Designing a minibinder against a yippee-like protein

A tyrosine carried on a helix marks one side of the chosen site on the target, a yippee-like protein from the fern family Pteridaceae. Beside it runs a loop that mixes hydrophobic and basic side chains. The binder is a helical protein of 76 residues. All structures and binding effects described here come from computation, and none has been measured.

Target sequence: MEGPRIYSCSKCRSSIAFHDDIISKAFHGKKGRAYLFADVSGVDIGPKVDRPLLTGLHTVADIKCSNCHELLGWKYLKAYEVSQKYKEGKYILEKATIMKENW

Starting binder: SAIIDIIIEILEEIIDALYDYISQKENDKIAILYVEIKKLKKKGASKKKIIKVIKKLIKLIKKLIKKVKKKLKKSR

Predicted starting complex, target first:
């Protein structure tokens, strides 16, 4: 209870993100709920792709666990709509791919 | 400060509980304020500055709660 609250990879339990880095829990990913994080760790960033999302065109890169290579979500690299630019440099983690640790 | 962190956590839990009712537009407004709070904390900004942004966030959440209460009442 006294250490930082973290989210870890649900497959291998590698540490991925701090709870304190959550920006929003109200996102949707491919498999349901997703969380927007200001920062993550222990991930490999994949190639850039342009992705037409419900909120407009974005350039994103998939992120995978560095330890077990599980696909966890994506990083927003560029948002072309002005209202979406706050996402740039931020990370989506799919809720289903992460688990609470030290809670 | 510990009190500010506690307040932020409570607000996060309220937003989490309202997940199904938050529109993309409302989510954008809320997320922008959280980005601002995180920036201010990183810069070591004063408690007063951080509380000012928290007050804006509380106003938005209050409006969201009112809207959700109306929807739940009418869905019956």
């Amino acid at each position: 209870m006294e250490g930082p609250r973290i989210y870890s990879c649900s497959k291998c339990r590698s540490s991925i993100a701090f709870h304190d880095d959550i920006i929003s829990k109200a996102f949707h990913g491919k498999k349901g709920r997703a969380y927007l994080f200001a920062d993550v760790s222990g991930v490999d960033i994949g190639p850039k792709v342009d992705r037409p999302l419900l909120t407009g065109l974005h350039t994103v890169a998939d992120i995978k666990c560095s330890n077990c290579h599980e696909l966890l979500g994506w990083k927003y690299l560029k948002a072309y709509e002005v209202s979406q630019k706050y996402k740039e440099g931020k990370y989506i983690l799919e809720k289903a791919t992460i688990m609470k640790e030290n809670w | 400060s510990a009190i500010i962190d506690i307040i932020i956590e409570i607000l996060e839990e309220i937003i989490d509980a309202l997940y199904d009712y938050i529109s993309q537009k409302e989510n954008d407004k809320i997320a922008i304020l959280y980005v601002e709070i995180k920036k201010l904390k990183k810069k070591g900004a004063s408690k007063k500055k951080i509380i000012k942004v928290i007050k804006k966030l509380i106003k938005l959440i209050k409006k969201l709660i009112k809207k959700v209460k109306k929807k739940l009442k009418k869905s019956r």

The binder's first helix initially faces the target's Arg5, Lys25 and Arg33, while its second lies across the target's Ile23, Phe27 and Tyr86. Each trial mutates the running best, which is the starting design until a variant outperforms it.

(1) Binder Glu9, salt-bridged to target Arg5, goes to Asp, and Val35, resting on target Ile23, goes to Ala. The variant is predicted to bind more weakly and is set aside. It cannot be placed reliably on the target; shortening either side chain may be responsible.

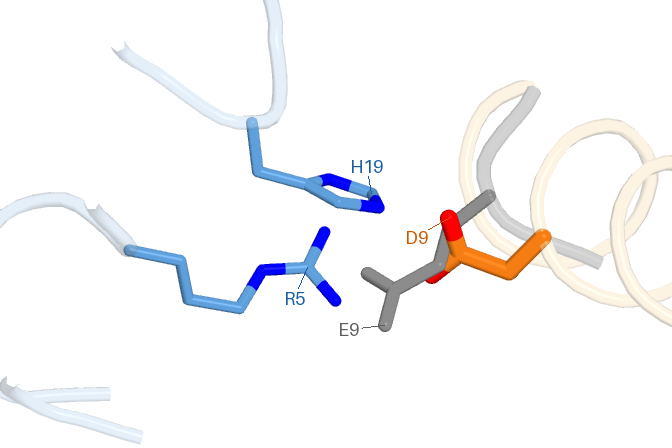
Glu9 to Asp near target Arg5 and His19, with the old side chain in gray, the new one in orange and target residues in blue. Here and below, any dashes link polar atoms that lie close in one sampled model; some don't hold up in repeat predictions, and the text doesn't count them.

(2) Binder Ala31, which lies against target Tyr86, is mutated to Ile. Computed binding goes down. No dependable binding mode emerges, perhaps because a larger, branched side chain fits poorly where the helix approaches the target.

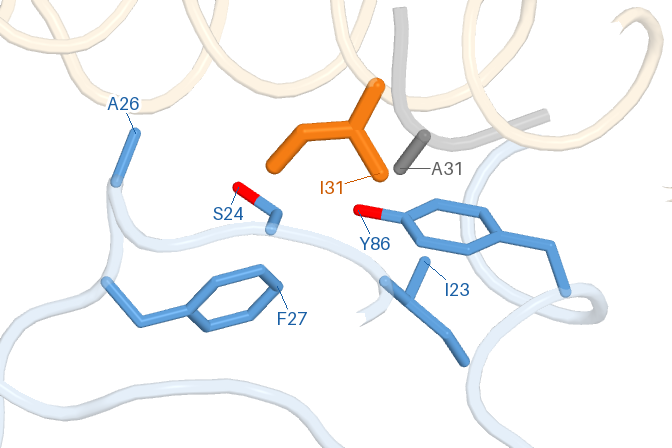
Ala31 to Ile, with target Ile23, Phe27 and Tyr86.

(3) Three binder mutations come together: Glu9 to Trp, Gln24 to Ser and Ile32 to Val. The original residues meet target Arg5, Thr55 and Tyr86, respectively. The set is predicted to be tolerated, without gain, and the running best stands. Trp9 and Ser24 only graze their partners, while Val32 still leans on Tyr86, so the Arg5 salt bridge appears dispensable in this combination.

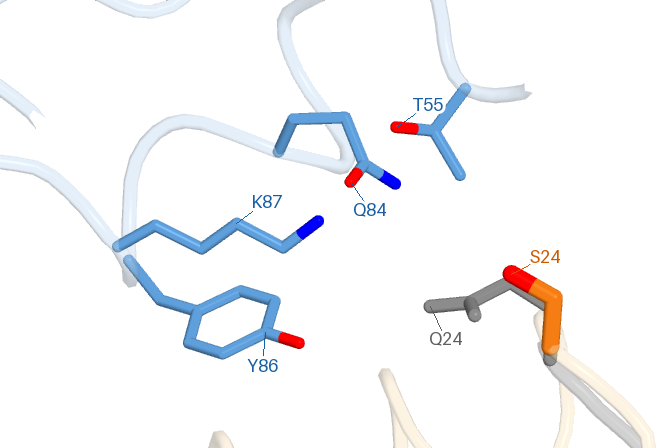
Gln24 to Ser, with target Thr55, Gln84, Tyr86 and Lys87.

(4) The binder takes Asp16 to Trp, Ile22 to Asp and Asn27 to Leu. Asp16 touches target Lys25 and pairs with Arg33, Ile22 brushes target Ala26, and Asn27 hydrogen-bonds to target Ser24 while contacting Ala26 and Phe27. This variant comes out behind in the prediction. Its placement is uncertain, and although two polar anchors are removed, no single mutation can be blamed.

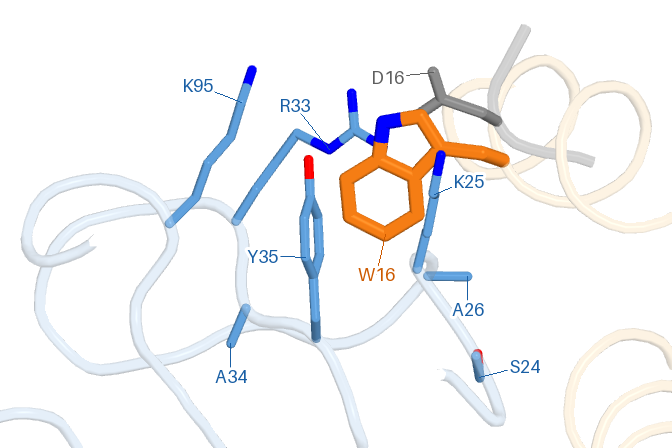
Asp16 to Trp, laid onto the earlier design's pose, with target Lys25, Arg33, Tyr35 and Lys95.

(5) Binder Ile32, in contact with target Tyr86, changes to Leu. Computed binding stays about level, and the mutation is not adopted. Leucine keeps the contact, suggesting that the ring accepts aliphatic partners of several shapes here.

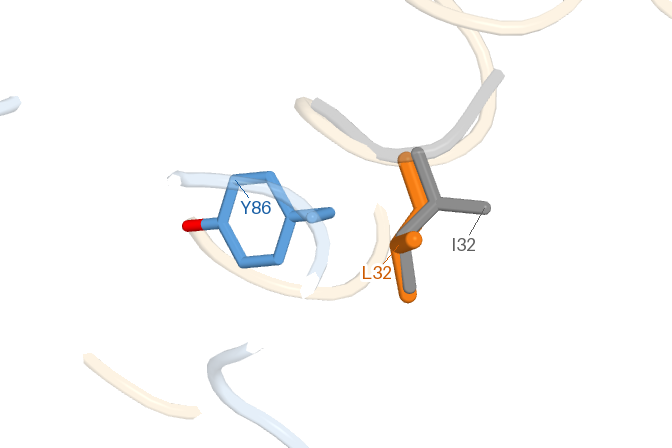
Ile32 to Leu beside target Tyr86.

(6) Binder Asp16, the neighbour of target Lys25 and salt-bridge partner of Arg33, becomes Thr. The mutation is predicted to be damaging. The complex has no well-defined arrangement, plausibly because a neutral threonine cannot complement this basic patch.

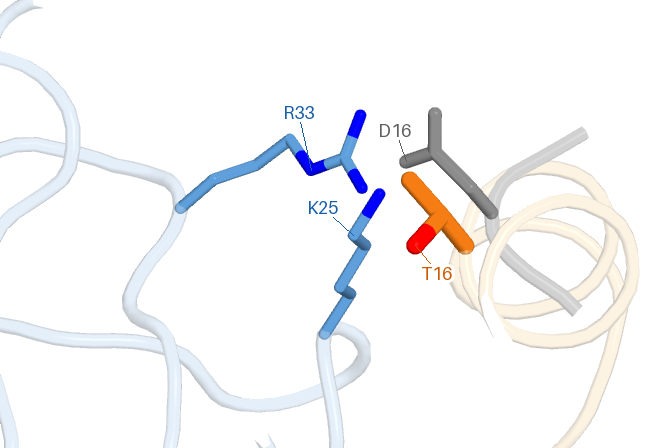
Asp16 to Thr, laid onto the earlier design's pose, with target Lys25 and Arg33.

(7) This trial makes Glu9 to Arg, Ile22 to Lys and Ile32 to Lys, at binder positions that pair with target Arg5, skim Ala26 and rest on Tyr86, respectively. The modelled interface deteriorates, and the docking becomes unreliable. Added positive charge may clash with the basic residues of the site, though the three effects cannot be separated.

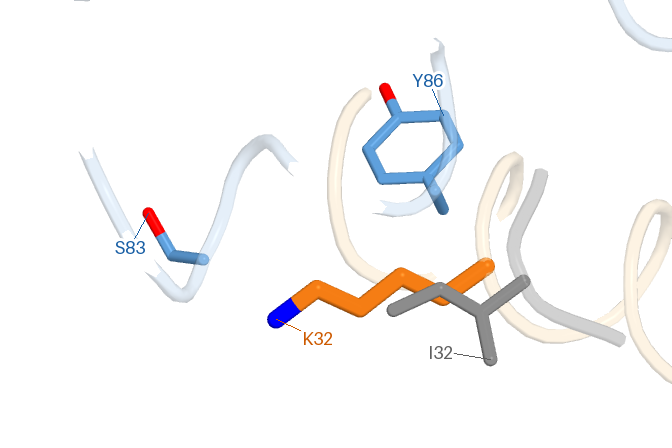
Ile32 to Lys, with target Ser83 and Tyr86.

(8) Binder Asn27, which hydrogen-bonds to target Ser24 and touches Ala26 and Phe27, is changed to Pro. The variant is predicted to bind more weakly, and its position on the target is unresolved. Proline lacks the side-chain amide and may also distort the second helix.

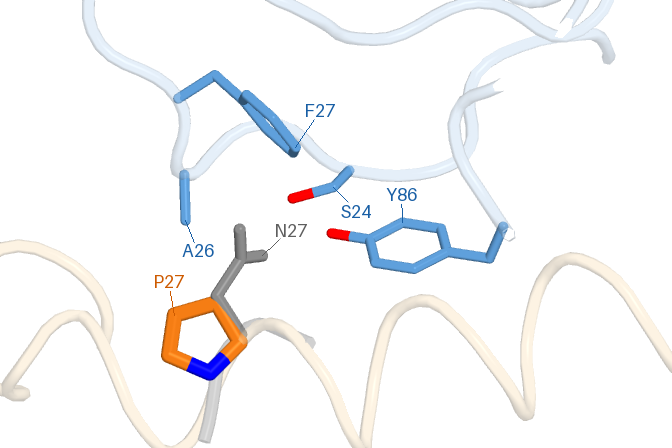
Asn27 to Pro, laid onto the earlier design's pose, with target Ser24, Ala26 and Phe27.

(9) Binder Ile15, which has no lasting target contact, goes to Val, and Asp16, set against target Lys25 and Arg33, goes to Glu. Computed binding goes up sharply, and this variant becomes the running best. Glu16 forms a salt bridge with target Lys25 and a hydrogen bond to Tyr35, while Val15 just reaches Ala26. Elsewhere, binder Glu9 gains contact with target His19, and Asn27 loses target Phe27. The longer reach of glutamate is a likely cause, but a contribution from Val15 cannot be excluded.

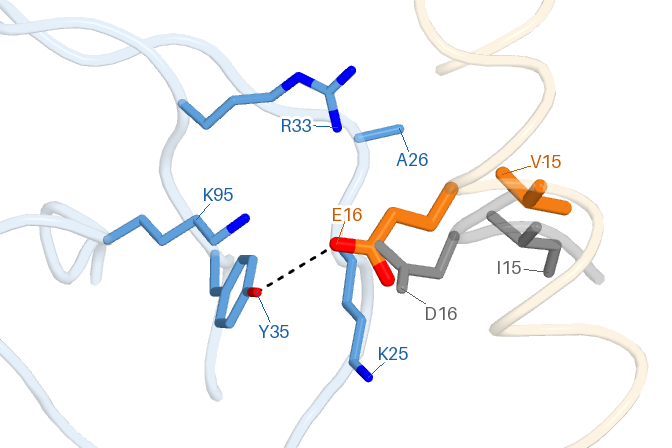
Asp16 to Glu and Ile15 to Val, with target Lys25, Ala26, Arg33 and Tyr35.

(10) The binder receives Glu9 to Val, Tyr19 to Arg and Gln24 to Met. Glu9 engages target Arg5 and His19, and Gln24 touches Thr55. Tyr19, in the loop between the first two helices, lies against target Ala26, Phe27, His28 and Arg33 and hydrogen-bonds to His28. The variant comes out far behind in the prediction, with no trustworthy placement. Trading a well-connected ring for a cation near Arg33 is one possible reason among three.

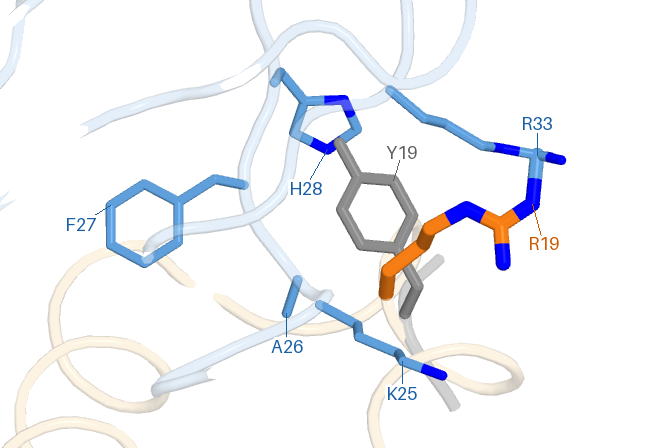
Tyr19 to Arg, with target Ala26, Phe27, His28 and Arg33.

(11) Next come Glu16 to Ser, Tyr19 to Phe and Asp28 to Glu in the binder. The original residues hydrogen-bond to target Tyr35, to His28, and to Gln84 and Tyr86, respectively, and Glu16 also pairs with Lys25. Together the mutations are predicted to be severely damaging. No firm binding mode is found, perhaps because three polar attachments are disturbed at once.

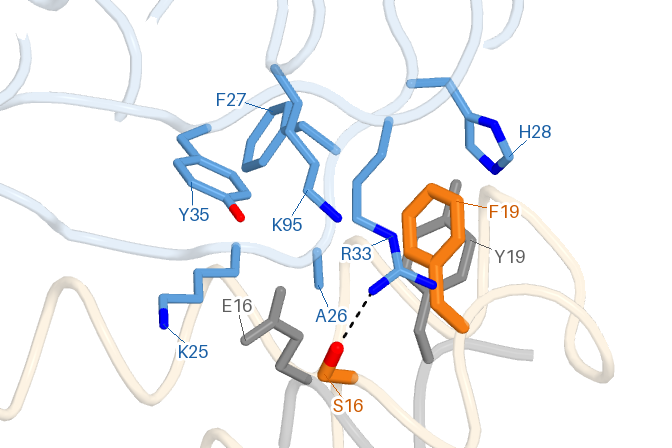
Tyr19 to Phe and Glu16 to Ser, with target Lys25, His28, Arg33 and Tyr35.

(12) Binder Asn27, now touching target Ala26 and hydrogen-bonded to its backbone, is lengthened to Gln. Computed binding goes down. Yet glutamine keeps both interactions and adds a hydrogen bond to target His28, and binder Asp28 gains a salt bridge with target Lys87. The contacts do not explain the loss.

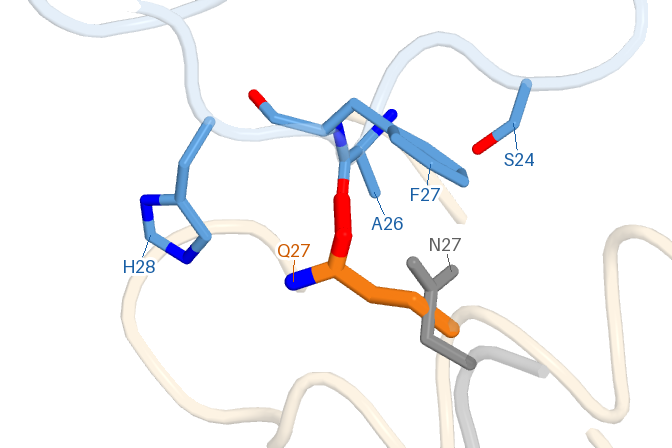
Asn27 to Gln, with target Ser24, Ala26, Phe27 and His28.

(13) Binder Glu16, linked to target Lys25 and Tyr35, is mutated to Thr. The variant is predicted to bind much more weakly. Threonine still touches Lys25 but makes neither the salt bridge nor the hydrogen bond, and binder Glu9 loses target His19. With trial 6, this isolated mutation argues that position 16 needs an acidic group.

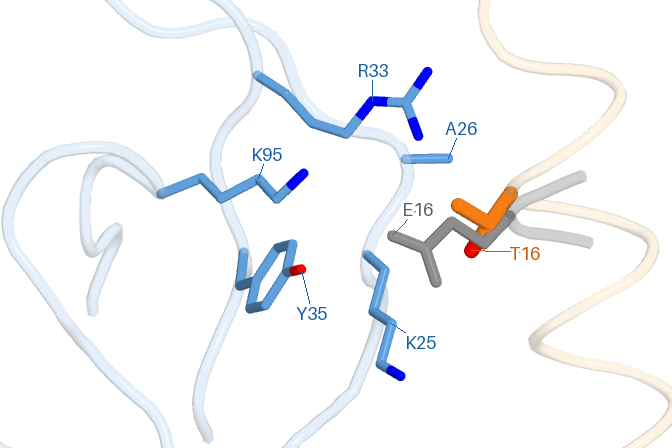
Glu16 to Thr, with target Lys25, Arg33, Tyr35 and Lys95.

(14) Binder Lys67, on the third helix and without a persistent target contact, changes to Arg. The variant comes out ahead in the prediction and becomes the running best. Arg67 also stays clear of the target, and binder Tyr19 loses contact with target Phe27, so the interface offers no evident reason for the gain.

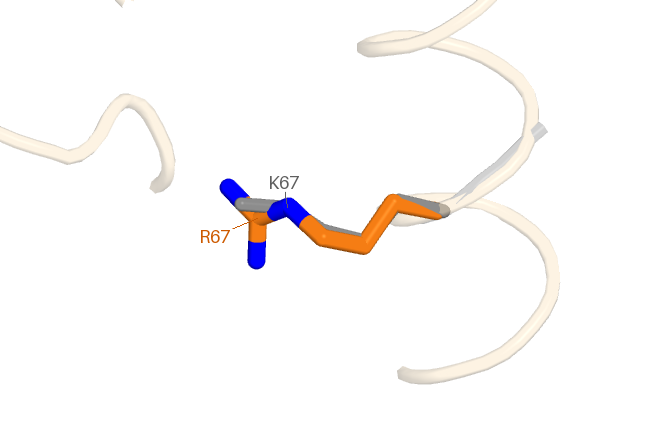
Lys67 to Arg, with no target residue close enough to be drawn.

(15) Binder Glu12, only lightly touching target His19 and Ile22, becomes Leu. The modelled interface improves, and the mutation is carried forward. Leu12 settles against target Ile22 and Lys25, probably covering nonpolar surface that suits a carboxylate poorly. Binder Glu9 and Asn27 gain hydrogen bonds to target His19 and Ser24, respectively, while Ala31 loses contact with target Phe27.

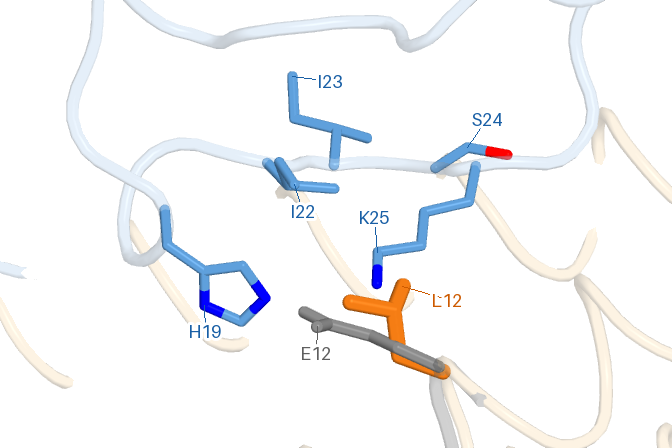
Glu12 to Leu, with target His19, Ile22 and Lys25.

(16) The binder mutations are Glu9 to Asp, Tyr34 to Met and Lys38 to Leu. Glu9 bonds with target Arg5 and His19, and Tyr34 rests on target Ile23. Lys38 lies along target Asp21, Ile22 and Ile23 and hydrogen-bonds to the backbone of target Asp20 and Ile22. The combination is predicted to be advantageous, and all three are kept. Asp9 retains the Arg5 salt bridge, Met34 and Leu38 both contact Ile23, and Leu38 also meets Asp21. The hydrogen bonds of the replaced residues disappear, as do the Leu12 contact and Glu16 salt bridge with target Lys25 and the Asn27 bond to target Ser24. Better hydrophobic packing around Ile23 may outweigh these losses, though no mutation is tested alone. Asp9 is evidently acceptable here, which casts suspicion on Val35 to Ala in trial 1.

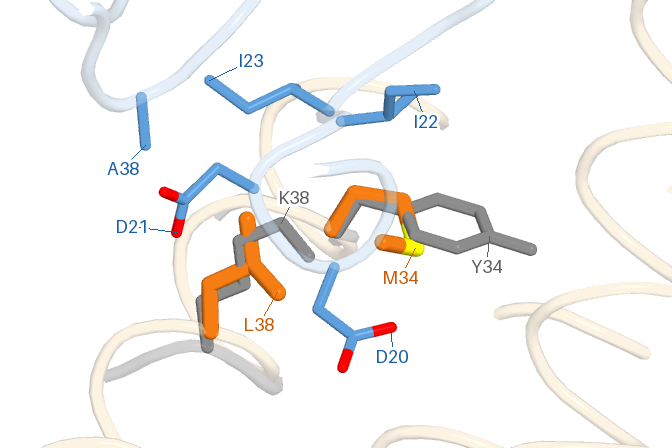
Lys38 to Leu and Tyr34 to Met, with target Asp20, Asp21, Ile22 and Ile23.

(17) Binder Glu13, salt-bridged to target Lys25, goes to Asn. The prediction is essentially unchanged, so Glu13 stays. Asparagine hydrogen-bonds to the same lysine, suggesting that a neutral polar partner suffices.

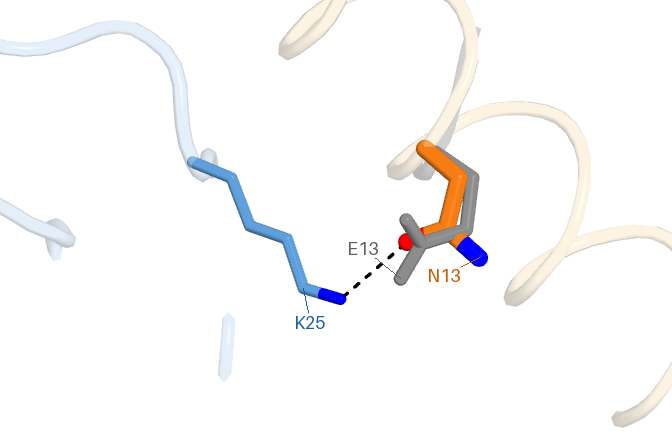
Glu13 to Asn beside target Lys25.

(18) Binder Ala31, by now against both target Phe27 and Tyr86, is again mutated to Ile. Computed binding goes down. Isoleucine keeps both contacts and adds target Ser24. Binder Asp9 gains a hydrogen bond to target His19, and Lys42 a salt bridge with target Asp21, which Leu38 no longer touches. As in trial 2, the extra bulk may keep the helix from seating well.

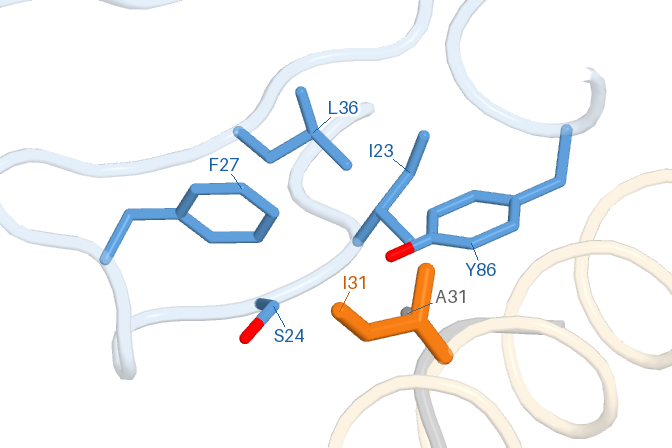
Ala31 to Ile, with target Ser24, Phe27 and Tyr86.

The best design overall is that of trial 16, which has a confidently modelled interface and is predicted to bind far more tightly than the start. It carries Glu9 to Asp, Glu12 to Leu, Ile15 to Val, Asp16 to Glu, Tyr34 to Met, Lys38 to Leu and Lys67 to Arg.

Final binder: SAIIDIIIDILLEIVEALYDYISQKENDKIAILMVEILKLKKKGASKKKIIKVIKKLIKLIKKLIKRVKKKLKKSR

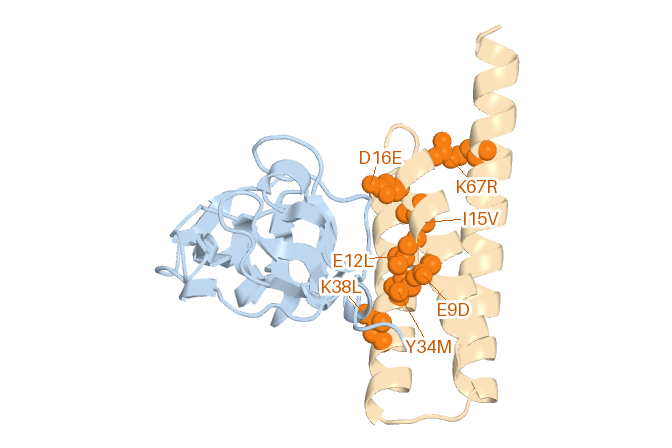
The whole final complex, with the target in pale blue, the binder in pale orange and side chains that differ from the start as orange spheres.

Against this target, the predictions most clearly favor an acidic residue at binder position 16, where the final glutamate touches target Lys25, hydrogen-bonds to Tyr35 and pairs with Lys95. They also favor hydrophobic cover for the target's two adjacent isoleucines: binder Leu12 on Ile22, and Met34, Val35 and Leu38 on Ile23. Near target Phe27 and Tyr86, they favor a small Ala31 and an aliphatic residue at 32, with Asn27 bonding to the target loop's backbone. Binder Tyr19, against target His28, and Asp28, against target Gln84 and Tyr86, are sensible to keep, although neither was varied alone. Binder positions 9, 13 and 24 appear more permissive. The predictions disfavor threonine at 16, isoleucine at 31, proline or glutamine at 27 and, less certainly, added positive charge facing the site.